Substitutions in a minibinder against dihydropteridine reductase

The target was dihydropteridine reductase from Platyhelminthes.

Target sequence: MELTWKQSVWSSSIASAIATKHLASGGLLVLSGAESALNGTPNMLGYGMAKAAVHHLTKSLAMKGSGLPNSCDVTAILPIILDTPMNRKWMPNADRSTWTPLEFVAQLFHKWIDNSDRPTSGSLIKLVTKDGQTECISV

Starting binder sequence: SEELREFFRALLVENGFIEEDSSDEEVDEYIRYYAEMSKLLFELMGYSEDEIKDKYPRLIVDFDLAEAAAELKQFKELQ

The two are predicted to dock like this:
Amino acid sequence: MELTWKQSVWSSSIASAIATKHLASGGLLVLSGAESALNGTPNMLGYGMAKAAVHHLTKSLAMKGSGLPNSCDVTAILPIILDTPMNRKWMPNADRSTWTPLEFVAQLFHKWIDNSDRPTSGSLIKLVTKDGQTECISV
Amino acid sequence: SEELREFFRALLVENGFIEEDSSDEEVDEYIRYYAEMSKLLFELMGYSEDEIKDKYPRLIVDFDLAEAAAELKQFKELQ
Repeated sequence: MELTWKQSVWSSSIASAIATKHLASGGLLVLSGAESALNGTPNMLGYGMAKAAVHHLTKSLAMKGSGLPNSCDVTAILPIILDTPMNRKWMPNADRSTWTPLEFVAQLFHKWIDNSDRPTSGSLIKLVTKDGQTECISV
Repeated sequence: SEELREFFRALLVENGFIEEDSSDEEVDEYIRYYAEMSKLLFELMGYSEDEIKDKYPRLIVDFDLAEAAAELKQFKELQ
């Protein structure tokens, strides 16, 4: 859907722009990538391109001179699939054992906001879920 | 603030979501929407409203994540 593509591109651009002007010293910007976009996505060309751009943006923002304050960090999470009401609605019969819970993501951000186990700035963090347990794998 | 509104306007225009002559209210609706989605994410993280004021400037997340958190909060309220 064209609207869905535009929302994905817009969301990363907006969050990045806000961070360059308003993120507090020592703060963290988290962007939403996708594990699938680390490789080609022949059945989802637009989605894959948009998420690959987010991965590139994450690396770029971590570099000096990007506009993100040097005191701030940026990372992207790369889920395979998040367990959201929308995804459940779209895929009601899917096996959800590999879906990453949003509560896990929220608790991860809770740690990262206080600079506990925070990823290196510019990193891409895969979220790989198996049988209800999620592993964070730096790419 | 007026600086924030014009920043949002420029970005929304650049990405094709609105026109350059869009109303201030249209831009403000986008800003309010983002703020609401972010608040729901912080609540999912376990913060109270008072704690959110302190933590809000220290974490900025992609809109897709904030929107997903808002959907989850609303879904849980319906049981």

All structures and changes in binding described here were computed, and none was checked by experiment.

1. The first mutant changed E to R at position 6 and Y to F at position 34, and was, by the model, about as likely to bind as the starting binder. Position 6 had no stable contact with the target in either form. Y34 had rested against target W10, and F34 did not keep that contact, which suggested that it was dispensable. The starting binder remained the parent sequence.

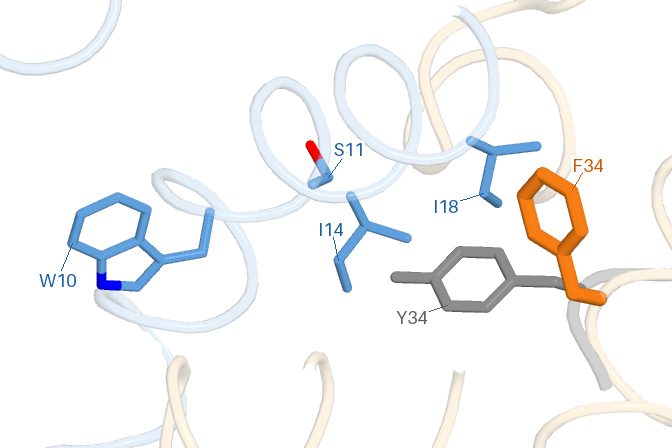
Y to F at binder position 34, with the old side chain in gray, the new one in orange and target W10, S11, I14 and I18 in blue. Dashes in these pictures mark polar contacts in a single prediction; the text counts only contacts that most of the models share.

2. Changing L to W at position 59, I to V at position 60 and D to H at position 64 made predicted binding much less likely. In the parent's strand, L59 lay against target L28, F109 and I113, and I60 sat among target A15, I18, A19, L23 and L29. Binder D64 formed a salt bridge with target K51. The mutant could not be placed reliably on the target, so crowding by tryptophan, a gap left by valine and the lost charge were all possible causes.

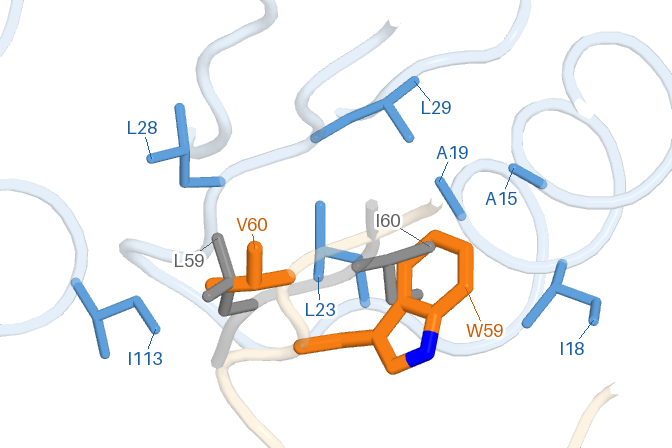
I to V at position 60 and L to W at position 59, with target A15, I18, L28, L29 and I113.

3. With Y to V at position 34 and M to E at position 45, the binder was far less likely to bind, by the model. No dependable complex emerged. Y34 had touched target W10, and M45 had covered target A106 and F109. A carboxylate on that nonpolar patch was a plausible cost, although the valine may also have contributed.

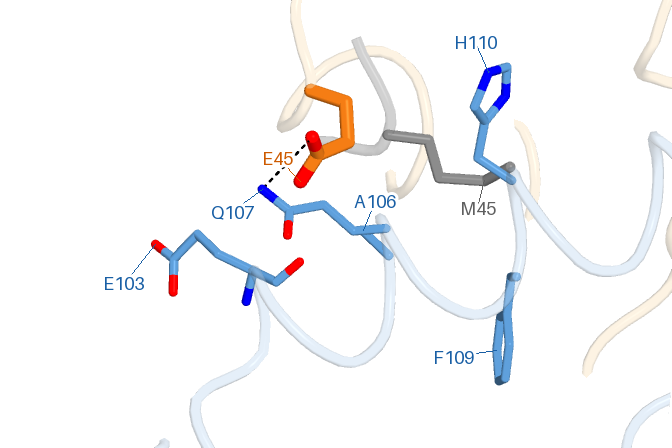
M to E at position 45, with target A106, Q107, F109 and H110.

4. L to Y at position 12 and D to T at position 64 lowered the modelled likelihood of binding. Y12 made fuller contact with target I14 than leucine had, while T64 lay against target Q7 and gave up the salt bridge to target K51. Losing the charge pair may have outweighed the added packing.

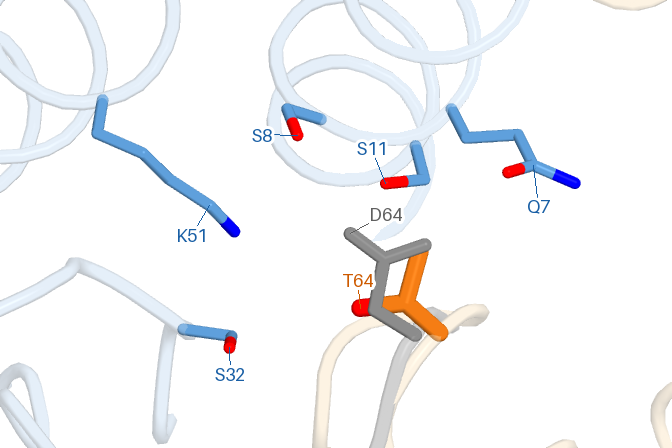
D to T at position 64, with target Q7, S11 and K51.

5. F to V at position 7 and L to Q at position 11 left the predicted chance of binding essentially unchanged. In the binder's first helix, F7 had spanned target A17, I18 and K21, whereas valine reached only A17. Q11 kept the contact with target I14, added target A17 and hydrogen-bonded to target S13. Gains and losses may have cancelled, and the parent sequence was retained.

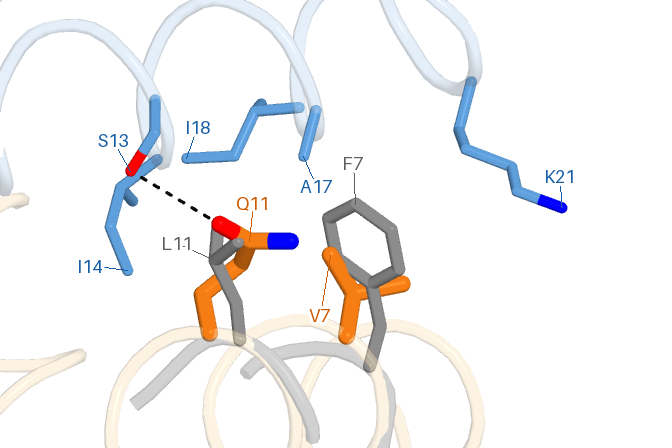
L to Q at position 11 and F to V at position 7, with target S13, I14, A17, I18 and K21.

6. The model rated a mutant with L to Y at position 44 and R to M at position 58 much less likely to bind. L44 had fitted against target L102 and A106. R58 had formed a salt bridge with target D114 and a hydrogen bond to the backbone of target I113. A methionine side chain can supply neither, and tyrosine may have been too bulky, but there was no trustworthy complex in which to check either idea.

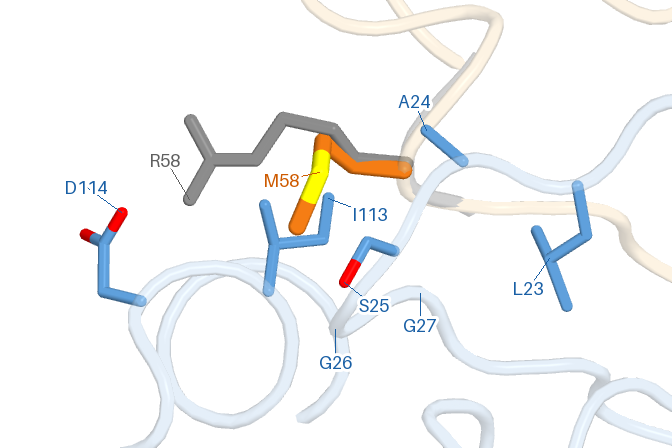
R to M at position 58, with target A24, G27, I113 and D114.

7. After N to A at position 15 and A to F at position 69, modelled binding was about as likely as before. F69 reached target L102, V105, A106 and F109, where alanine had only grazed L102, and binder A15 met target W10. Meanwhile, binder F17 lost its contact with target W10, and binder L65 with target S32. The broader hydrophobic contact came with no net benefit, and neither substitution was kept.

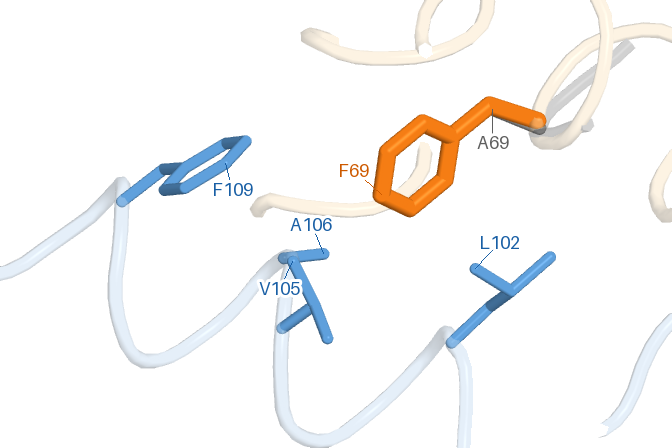
A to F at position 69, with target L102, V105, A106 and F109.

8. F to L at position 17 and F to L at position 63 made the binder more likely to bind, by the model. L17, in a loop, lay against target W10 as phenylalanine had. F63 had only brushed target W10 and S11, while L63 made a backbone hydrogen bond to S11. Neighbouring D62 gained a hydrogen bond to target S32, though binder L11 lost touch with target I14. The smaller side chains may have let the start of the fourth helix settle better. This mutant became the parent sequence.

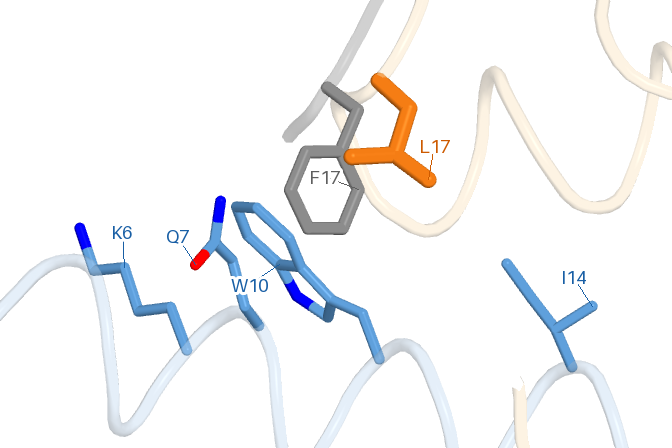
F to L at position 17, with target K6, Q7, W10 and I14.

9. With D to E at position 64 and L to V at position 72, predicted binding became much more likely. In this parent, D64 hydrogen-bonded to target S8 and S11. Glutamate, one methylene longer, instead lay along target S32 and formed a salt bridge with target K51. Farther along the fourth helix, V72 kept the contact with target L102 and exchanged target E103 for T84. The longer reach of the acid was a plausible benefit, but its share could not be separated from that of valine. Both substitutions were carried forward.

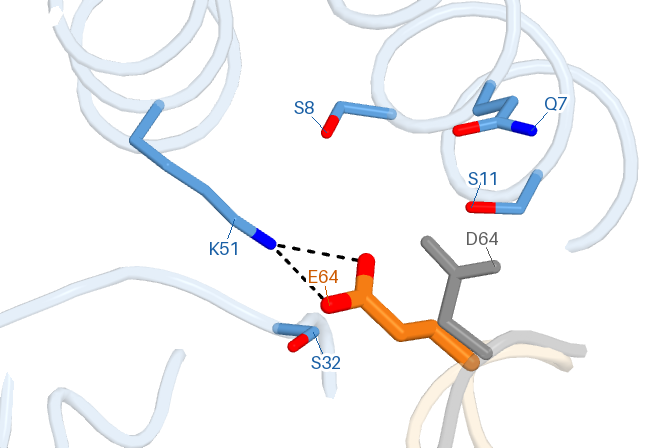
D to E at position 64, with target S8, S11, S32 and K51.

10. A mutant combining L to Y at position 41, Y to K at position 47 and L to N at position 65 was far less likely to bind in the model. Y41 extended from target F109 to L102, V105 and A106, and K47 still touched target H110. L65 had lain against target S32 and I77, whereas asparagine only hydrogen-bonded to S32. Burying polar groups at positions 41 and 65 on a largely hydrophobic surface may have been costly.

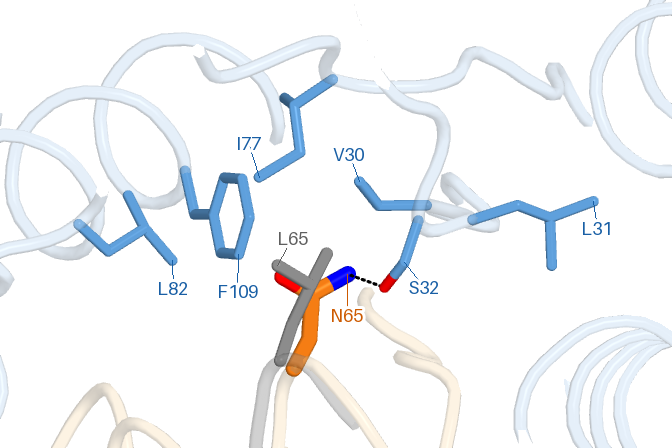
L to N at position 65, with target V30, S32, I77 and F109.

11. P to Y at position 57 and V to I at position 61 reduced the predicted likelihood of binding. Y57 preserved the backbone hydrogen bond with target A24 and added contact with target H22. I61 touched target V30 as well as F109. Since contacts were only gained, they did not explain the result.

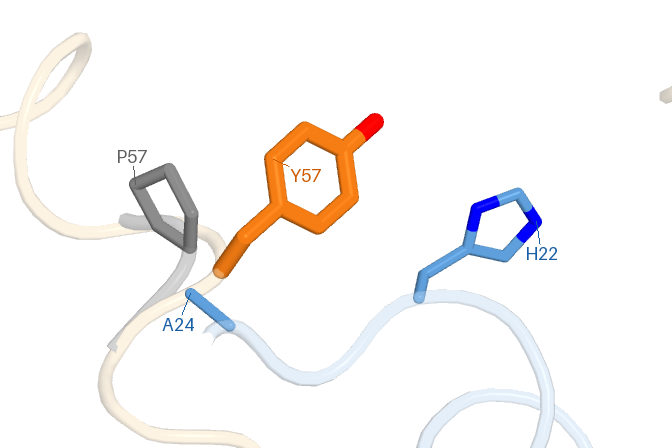
P to Y at position 57, with target H22 and A24.

12. Changing F to L at position 8 and V to I at position 72 left the binder much less likely to bind, by the model. Position 8 shifted from target I18 to I14, and binder F7 also lost its hold on I18. I72 stayed on target L102 but touched target P85 in place of T84. Uncovering target I18 was one possible cause, and a poorer fit of the larger residue at position 72 was another.

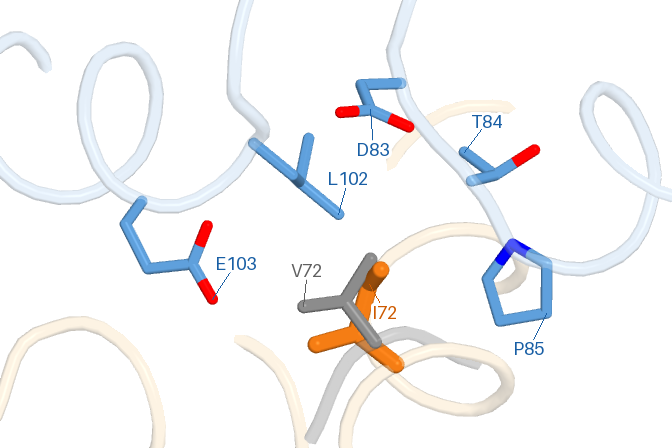
V to I at position 72, with target T84, P85 and L102.

13. The model found L to V at position 41 with K to R at position 55 less likely to bind than the parent sequence. V41 still met target F109. R55 stayed against target I113 but, despite its positive charge, lacked lysine's salt bridge to target D114. Binder D62 also lost its hydrogen bond to target S11, so these conservative substitutions may have cost polar contacts at separate sites.

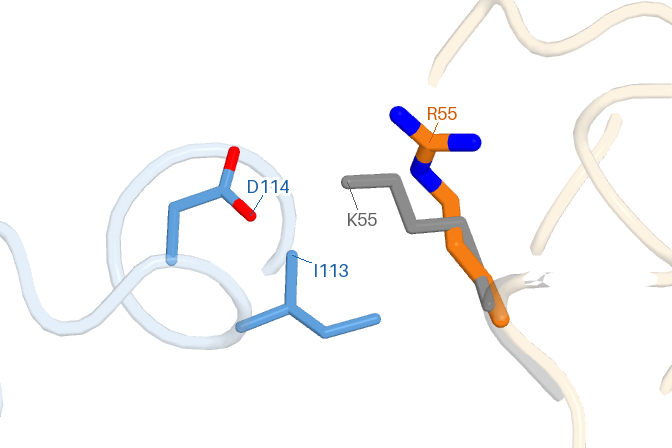
K to R at position 55, with target I113 and D114.

14. F to L at position 42 and L to E at position 44 sharply lowered the computed chance of binding. Position 42 had little contact to lose. E44 kept leucine's contact with target A106 but lost target L102, and its negative charge sat close to target E103. Binder A68 also came away from L102. Charge repulsion and reduced hydrophobic cover were the likely explanation, though an effect of position 42 on the binder's fold remained possible.

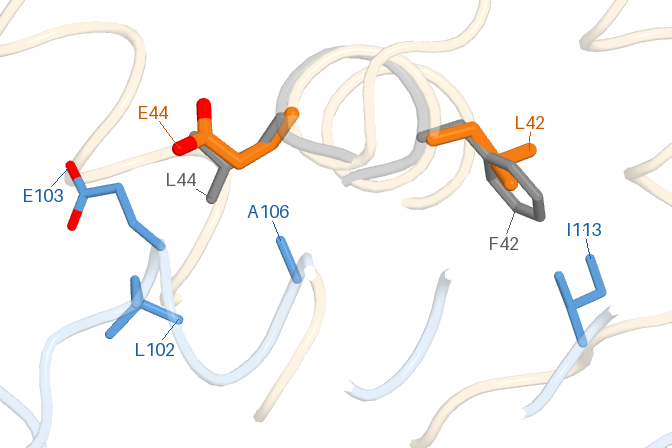
L to E at position 44 and F to L at position 42, with target L102, E103, A106 and I113.

15. With S to F at position 38, M to G at position 45 and E to D at position 64, the binder was predicted to be much less likely to bind. Position 38 made no lasting target contact before or after. M45 had covered target A106, F109 and H110, while glycine only skimmed A106 and Q107. D64 kept the salt bridge to target K51 but no longer lay on target S32. Glycine may have both left a cavity and loosened the second helix, although its effect was not isolated.

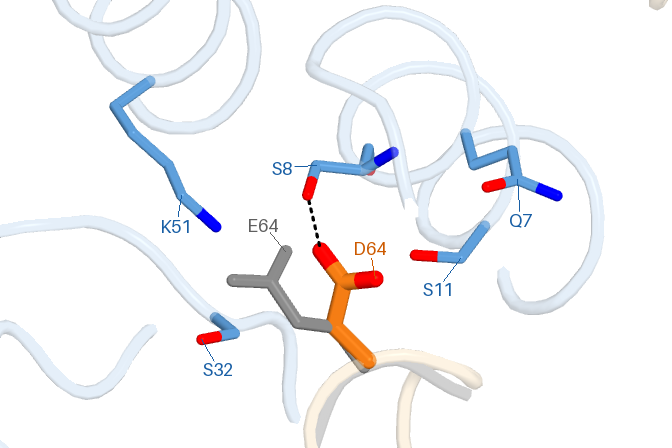
E to D at position 64, with target S11, S32 and K51.

16. F to W at position 8, Q to R at position 74 and F to E at position 75 raised the modelled likelihood of binding. The larger ring of W8 covered both target I14 and I18, where phenylalanine had reached only I18. Position 74 had no stable target contact in either form, and E75 rested on target P85 as F75 had. Tryptophan offered the clearest structural explanation, but the new charges may have helped too. All three substitutions entered the parent sequence.

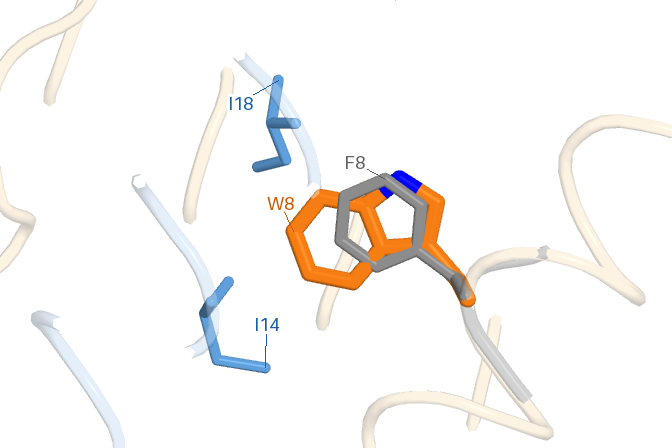
F to W at position 8, with target I14 and I18.

17. F to W at position 7 and N to Q at position 15 made no appreciable difference to predicted binding. W7 touched the same target residues as phenylalanine: A17, I18 and K21. Q15 stayed against target W10, trading a hydrogen bond to target S13 for a backbone hydrogen bond with W10. The extra bulk seemed to find no new surface, and the parent sequence stood.

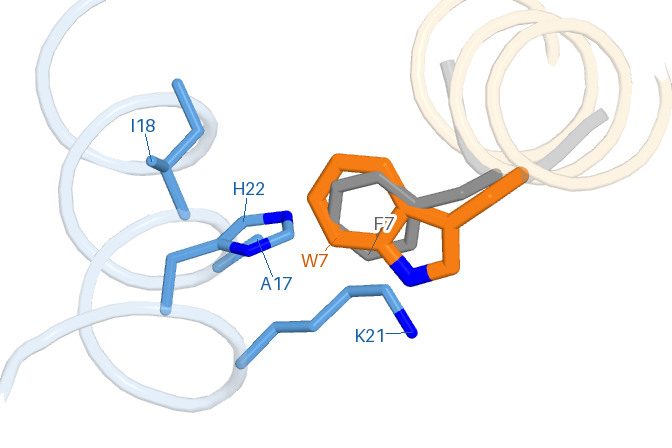
F to W at position 7, with target A17, I18, K21 and H22.

18. A mutant with E to D at position 64 and K to Y at position 76 was less likely to bind, by the model. D64 still paired with target K51, but left target S32 and hydrogen-bonded to target S11, which binder D62 no longer contacted. Y76 replaced a salt bridge to target E103 with packing and a hydrogen bond. Either the shorter acid or the lost charge pair could have been responsible.

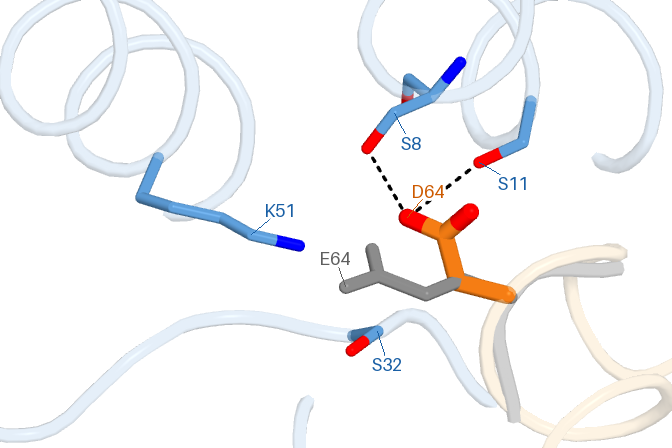
E to D at position 64, with target S8, S11, S32 and K51.

The best design was mutant 16, which the model rated much more likely to bind than the starting binder. It carried W8, L17, L63, E64, V72, R74 and E75.

Final binder sequence: SEELREFWRALLVENGLIEEDSSDEEVDEYIRYYAEMSKLLFELMGYSEDEIKDKYPRLIVDLELAEAAAEVKREKELQ

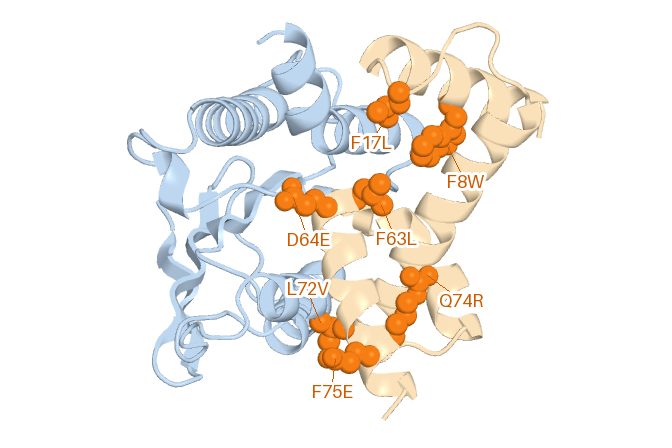
The final complex, with the target in pale blue, the binder in pale orange and side chains that differ from the start as orange spheres.

The predictions favored a binder whose short strand paired with the target backbone at L28 and V30, with hydrophobic L59, I60 and V61 along it. Around the strand, they favored nonpolar side chains at binder positions 41, 44, 45 and 65, covering target I77, L102, A106 and F109. The best design also placed a large aromatic at position 8 over target I14 and I18, leucines at positions 17 and 63 beside target W10, and a compact valine at position 72 on target L102. Since substitutions were always made in groups, these preferences were inferences.

Among polar contacts, the predictions favored D62 beside target S11 and a glutamate at position 64, long enough to engage both target S32 and K51. They also favored binder K55 and R58 opposite target D114, and binder K76 opposite target E103. Mutants fared poorly when they included an acid at position 44 or 45, glycine at 45, asparagine at 65 or leucine at 8, or when they gave up a salt bridge at 55 or 76. Larger aromatics at positions 7, 57 and 69 came with no predicted gain, even where they touched more of the target.